User: How does a binder grip a site where an exposed strand, offering backbone hydrogen bonds, lies beside helices that mix charged and greasy side chains? My target is urease subunit gamma, and the binder is a nanobody.

Target: MQLTPHEQERLLIHVAADVAEKRRARGVKLNHPEVVALITAHILEGARDGRSVGELMSSGRKLIQRDEVMEGIPEMIHDVQVEATFPDGTKLVTVHEPII

Starting nanobody: EVQLVESGGGLVQPGGSLRLSCAASGFTFDDYYMYWVRQAPGKGLEWVATISKDGSRKYYVDSVKGRFTISRDNAKKSLYLQMNSLRAEDTAVYYCARDFFGPGVIGISDEFLVYRGQGTLVTVSS

Expert: It has to replace the water around any polar groups it buries while fitting the hydrophobic surface. Here CDR3 runs along the target strand, with CDR1, CDR2 and the framework alongside. Every structure and binding outcome is computed, with nothing measured. Numbering is sequential along each chain, not an antibody scheme, and each round is compared with the parent, the best design so far.

User: Binder Gly104 makes a backbone hydrogen bond with target Glu83, and Gly107 grazes target Asp79. Assume Gly104→Asp + Gly107→Val is introduced. Is binding predicted to drop?

Expert: No, it's predicted to stay about level, so the parent stays. Asp104 bonds to target His6 and forms a salt bridge with Arg10, but sits near negatively charged Glu83. Val107 rests against target Val36. Gains and costs may cancel.

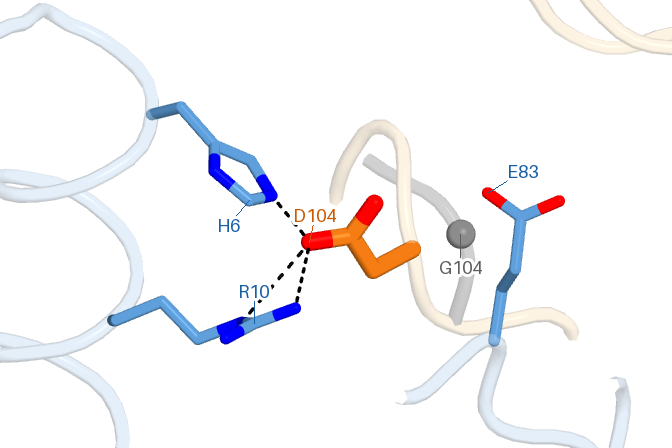
Gly104→Asp is shown with the old residue gray, the new orange, and target His6, Arg10 and Glu83 blue. Here and below, any dashes link polar atoms that lie close in one sampled model; the description keeps to bonds found in a majority of the models.

User: Binder Ile106 lies against target Gln81 and pairs with its backbone, as Gly104 does with Glu83. Tell me whether Gly104→Gln + Ile106→Gly affects binding.

Expert: It seems to: predicted binding weakens sharply. No reliable pose emerges. Crowding at 104 or a floppier backbone at 106 could be responsible.

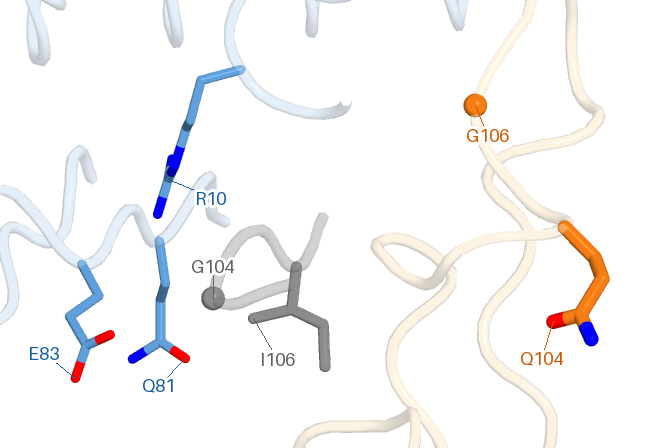
Gly104→Gln + Ile106→Gly is overlaid on the parent's pose beside target Arg10, Gln81 and Glu83.

User: Binder Pro103 touches target Glu9, and its backbone bonds to Arg10. Is Pro103→Gly a help, a hindrance, or neither?

Expert: A predicted help, and this becomes the parent. Gly103 keeps the Arg10 bond, while binder Thr50 gains a hydrogen bond to target Gln81 and binder Val105 reaches target Val82. Flexibility may let the loop settle differently.

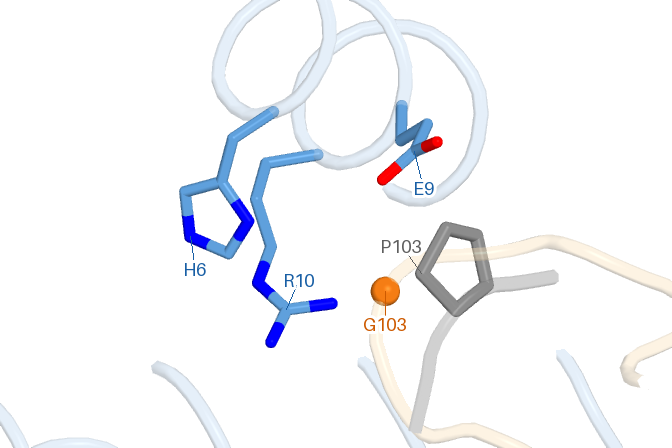
Pro103→Gly appears with target His6, Glu9 and Arg10.

User: Binder Glu111 now only brushes target Met76. With Glu111→Met, is binding predicted to drop?

Expert: Yes, it's predicted to drop steeply. The binder can no longer be placed with confidence, which such a faint original contact doesn't explain.

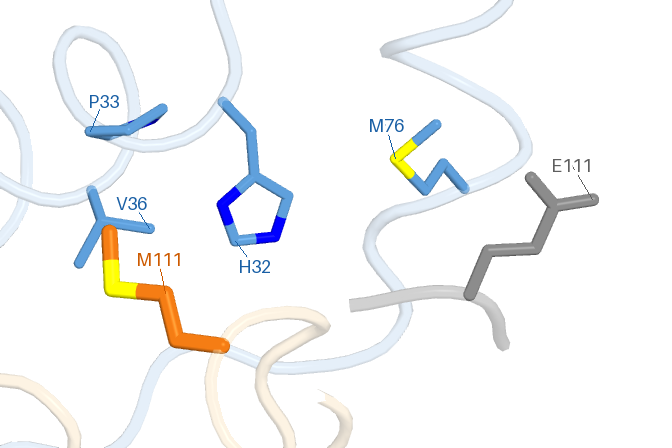
Glu111→Met is overlaid on the parent's pose near target His32, Pro33, Val36 and Met76.

User: Binder Asp110 pairs with target Met76 through the backbone, and touches and hydrogen-bonds to His78. Does Asp110→Asn affect binding?

Expert: It seems to: modelled binding weakens. Asn110 still engages His78, but its backbone bond moves there from Met76. Losing the charge may shift this end of the loop.

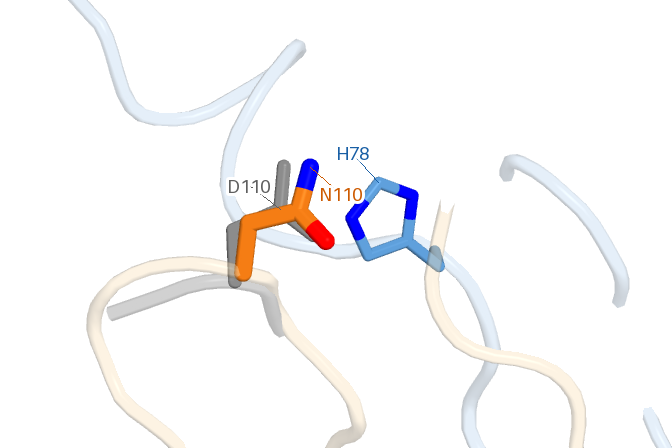
Asp110→Asn appears beside target His78.

User: Binder Gly102 scarcely meets target Glu9 and Arg10. What's your verdict on Gly102→Glu?

Expert: A large predicted hindrance, with no dependable pose. The loop may need glycine's small size or backbone freedom, and repulsion from Glu9 could add to the cost.

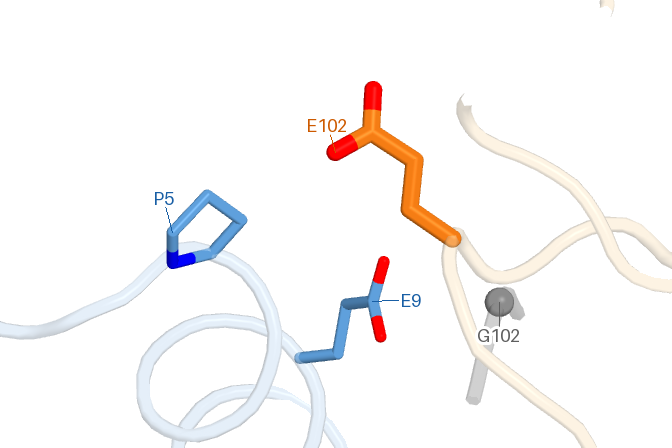
Gly102→Glu is overlaid on the parent's pose near target Pro5 and Glu9.

User: Binder Gly107 skims target Val36 and Asp79. Assume Gly107→Val comes alone this round. Is binding predicted to drop?

Expert: No, it's predicted to rise, and the replacement is carried forward. Val107 packs against target Val36. Covering that hydrophobic spot probably outweighs losing the contacts recently gained by binder Thr50 and Val105.

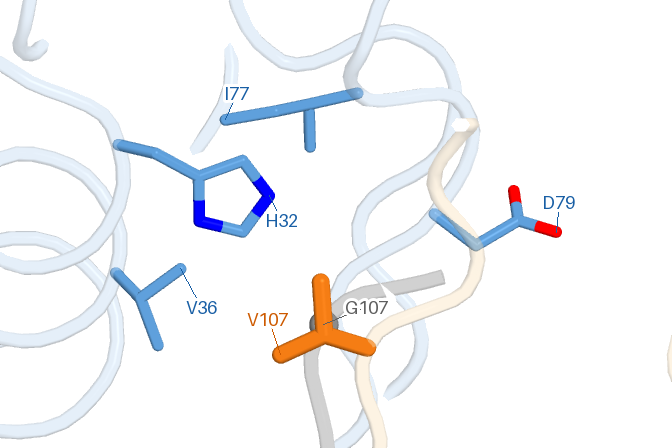
Gly107→Val appears among target His32, Val36, Ile77 and Asp79.

User: Binder Gly103 now hardly reaches target Glu9 and Arg10, while Ile106 still touches and pairs with target Gln81. Tell me whether Gly103→Pro + Ile106→Phe affects binding.

Expert: It seems to: predicted binding improves, giving a new parent. Pro103 contacts target His6 and Glu9 and bonds to Arg10 through its backbone. Phe106 keeps only the backbone bond to Gln81. Binder Phe101 gains target His32, and binder Val107 gains target Val80. The loop may seat better, but neither replacement can claim the credit alone, especially as glycine was favored at 103 earlier.

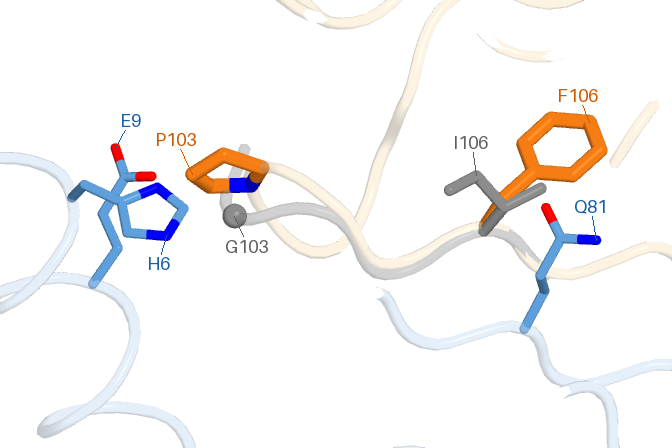
Gly103→Pro + Ile106→Phe appears with target His6, Glu9 and Gln81.

User: In this parent, binder Glu111 rests on target Met76. Does Glu111→Asn help, hinder, or neither?

Expert: Neither, really, in the prediction, so the parent stays. Asn111 keeps that contact, suggesting the negative charge is dispensable here.

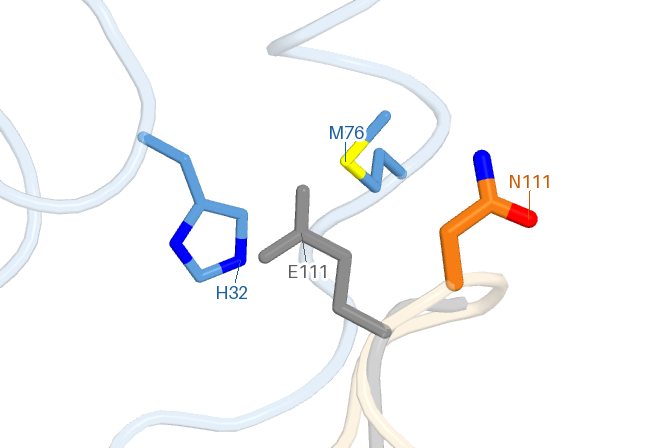
Glu111→Asn appears beside target His32 and Met76.

User: Binder Gly104 pairs with target Glu83, and Ile108 both pairs with and lies against target His78 and Asp79. Assume Gly104→His + Ile108→His. Is binding predicted to drop?

Expert: Yes, it's predicted to drop greatly. The backbone bonds persist, and the histidines add hydrogen bonds to Glu83 and Asp79. Binder Phe106 also gains target Gln81, but binder Tyr59 and Val105 lose target Lys91 and Thr40, respectively. The new polar bonds may not repay the disturbed packing and displaced water.

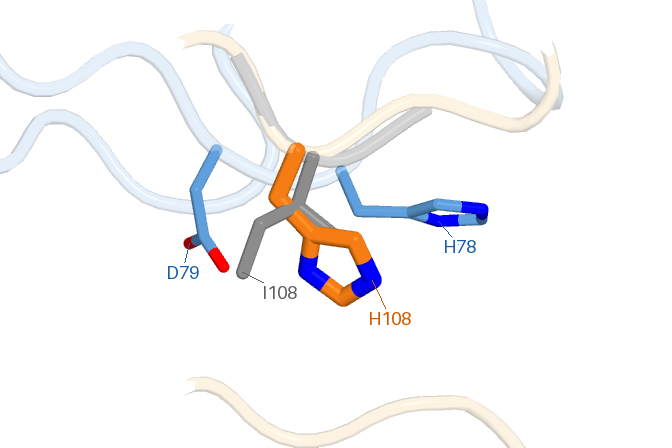
Ile108→His appears with target His78 and Asp79.

User: Binder Tyr59, in CDR2, hydrogen-bonds to target Glu83 and lies across Glu83, Lys91 and Leu92. Does Tyr59→Met affect binding?

Expert: It seems to: computed binding is much weaker. Met59 touches Glu83 and Leu92 but loses the hydrogen bond and Lys91. Tyrosine probably suits this mixed surface by offering both a flat ring and a hydroxyl.

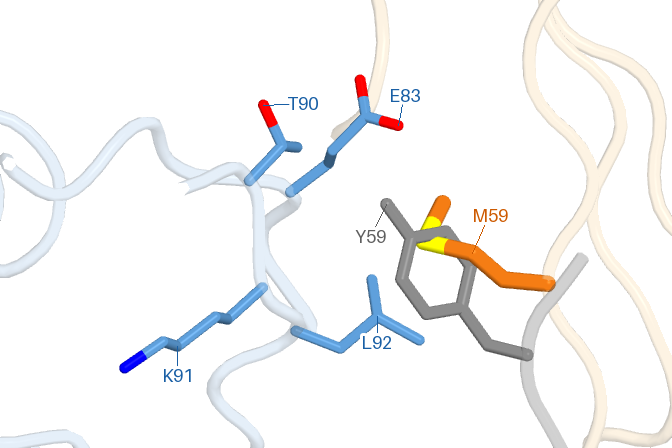
Tyr59→Met appears with target Glu83, Thr90, Lys91 and Leu92.

User: Given those Tyr59 contacts, and binder Glu111 against target Met76, what's your verdict on Tyr59→Asn + Glu111→Arg?

Expert: A predicted hindrance. Asn59 reaches only target Leu92, while Arg111 retains Met76. Losing tyrosine is the likely cost, though this round doesn't separate the two.

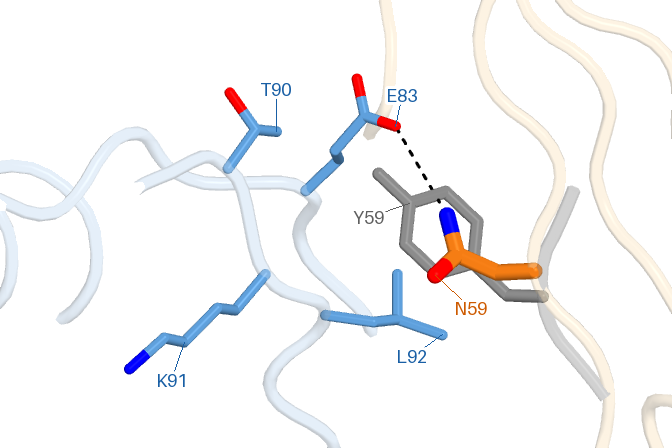
Tyr59→Asn appears with target Glu83, Thr90, Lys91 and Leu92.

User: Binder Val105 sits against target Thr40. With Val105→Tyr, is binding predicted to drop?

Expert: Yes, it's predicted to drop. Tyr105 keeps Thr40 and adds target Ile13 and Val82, but binder Phe101 loses target His32 and Val36, and binder Pro103 loses target Glu9. The larger ring seems to gain its contacts by displacing its neighbors.

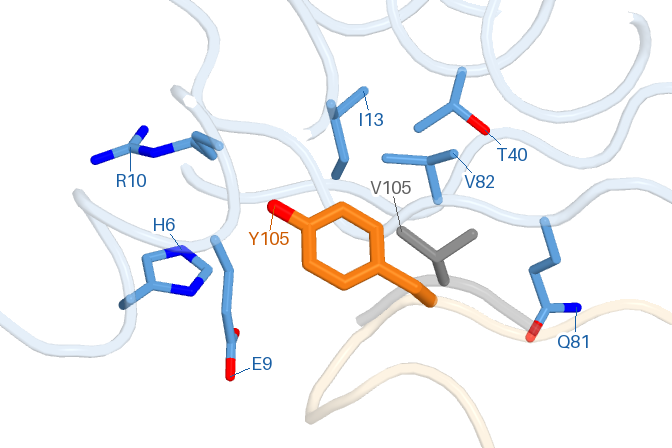
Val105→Tyr appears among target residues including Glu9, Ile13, Thr40 and Val82.

User: Binder Phe106 has just its backbone bond with target Gln81. Tell me whether Phe106→His affects binding.

Expert: It seems to: predicted binding weakens. His106 keeps the same bond, so the contacts don't explain it. Phenylalanine's more hydrophobic ring might support the loop's own shape.

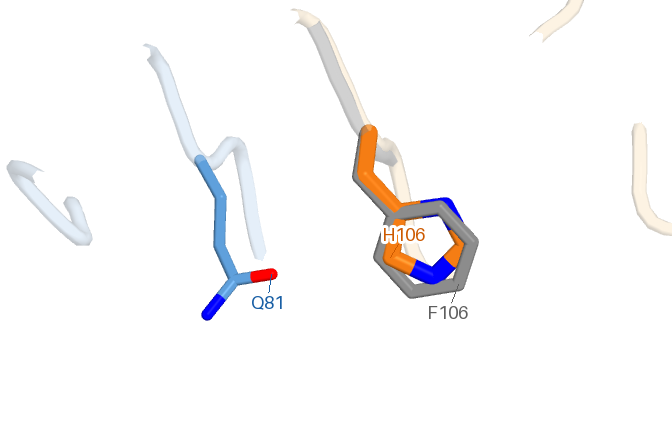
Phe106→His appears beside target Gln81.

User: Binder Asp110 bonds to target His78 and the Met76 backbone, and both it and binder Glu111 lean on Met76. Is Asp110→Gly + Glu111→Gly a help, a hindrance, or neither?

Expert: A hindrance, as modelled. The backbone bond survives, but the His78 bond and Met76 packing go, and binder Ile108 stops packing against target Asp79. Two glycines probably leave this stretch too loose.

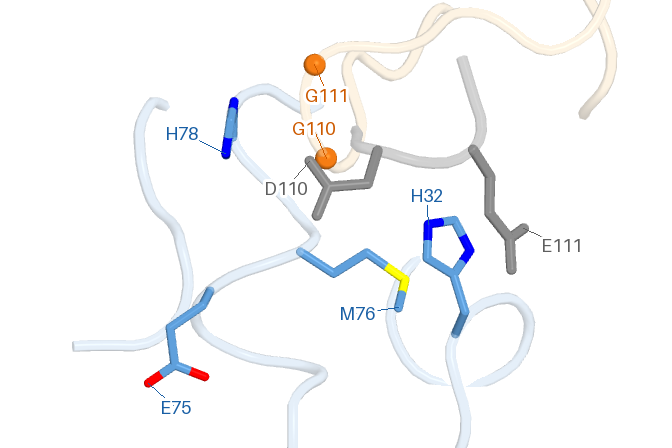
Asp110→Gly + Glu111→Gly appears with target His32, Glu75, Met76 and His78.

User: Binder Gly104 pairs with target Glu83, while Ser109 bonds to target His32 and touches both it and Met76. Assume Gly104→Glu + Ser109→His. Is binding predicted to drop?

Expert: Yes, a large drop is predicted. Glu104 bonds to target His6 and forms a salt bridge with Arg10, but loses its backbone pairing and approaches target Glu9 and Glu83. His109 keeps only Met76. Charge repulsion and lost hydrogen bonds may both contribute.

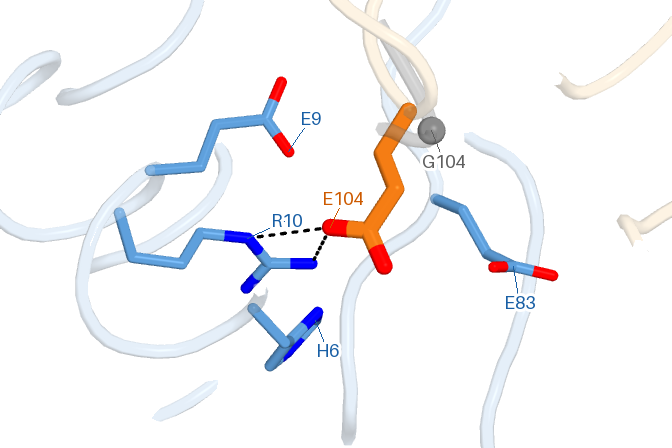
Gly104→Glu appears among target His6, Glu9, Arg10 and Glu83.

User: Binder Phe106 pairs with target Gln81, and Asp110 holds target Met76 and His78. Does Phe106→Ile + Asp110→Ser affect binding?

Expert: It seems to: expected binding weakens. Ile106 adds packing against Gln81, but Ser110 keeps only the Met76 backbone bond. That fits a preference for aspartate, although either replacement could contribute.

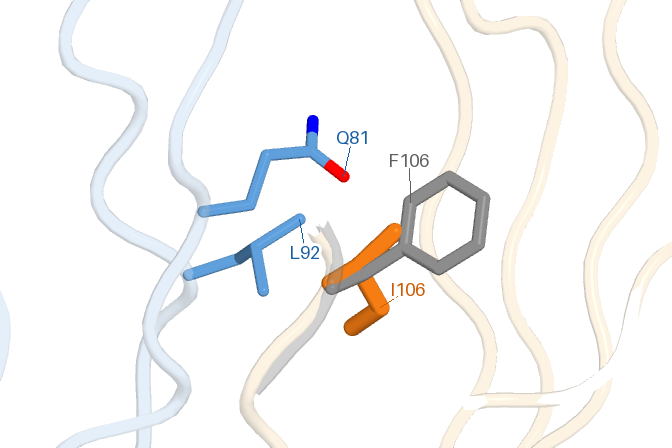
Phe106→Ile appears with target Gln81 and Leu92.

User: Binder Gly102 grazes target Glu9, and Asp110 has those same Met76 and His78 contacts. Your verdict on Gly102→Lys + Asp110→Met?

Expert: A severe predicted hindrance, leaving no trustworthy pose. Both charges at 102 now accompany large losses, hinting at a problem of space or backbone shape, but removing Asp110 clouds that inference.

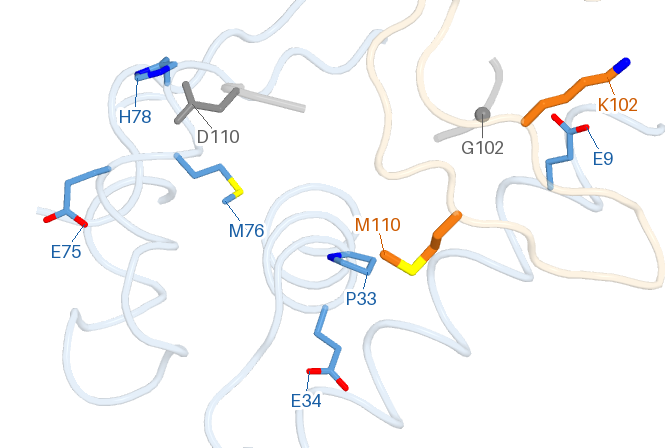
Gly102→Lys + Asp110→Met is overlaid on the parent's pose near target residues including Glu9, Met76 and His78.

User: Which design ranks highest overall?

Expert: The parent from round eight, which differs from the start by Ile106→Phe + Gly107→Val. It is predicted to bind far better than the start, with a confidently modelled interface.

Its sequence: EVQLVESGGGLVQPGGSLRLSCAASGFTFDDYYMYWVRQAPGKGLEWVATISKDGSRKYYVDSVKGRFTISRDNAKKSLYLQMNSLRAEDTAVYYCARDFFGPGVFVISDEFLVYRGQGTLVTVSS

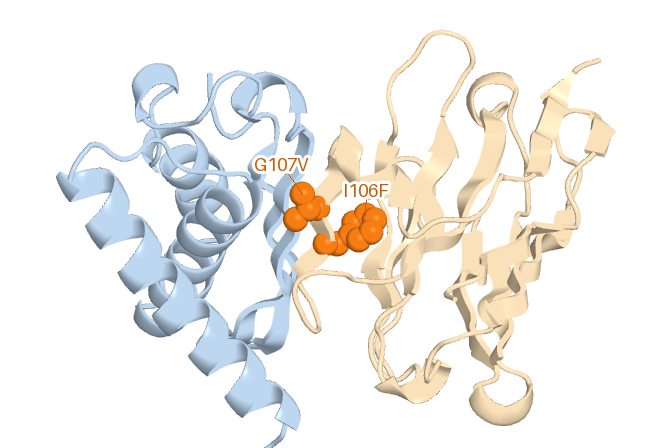
The whole complex shows the target pale blue and the binder pale orange, with Phe106 and Val107 as orange spheres.

User: What does this target want from a binder?

Expert: The predictions favor a CDR3 whose backbone, at 104, 106, 108 and 110, pairs with target Glu83, Gln81, Asp79, His78 and Met76. Along it they favor compact hydrophobic side chains, with Val105 against target Thr40 and Val107 against target Val36 and Val80. They also prefer phenylalanine at 106, alongside Pro103, and aspartate at 110 to engage target His78.

Outside that loop, they favor Tyr59's ring and hydroxyl beside target Glu83, which binder Tyr33 and Arg57 also hold. Those two, like binder Trp47 and Phe101, make contacts but are never varied.

The predictions argue for keeping glycine at 102 and probably at 104, though 104 never changes alone. They disfavor tyrosine's bulk at 105, histidine at 106 and methionine at 111, where asparagine is tolerated. Above all, they discourage adding contacts at the expense of backbone pairing or neighboring packing.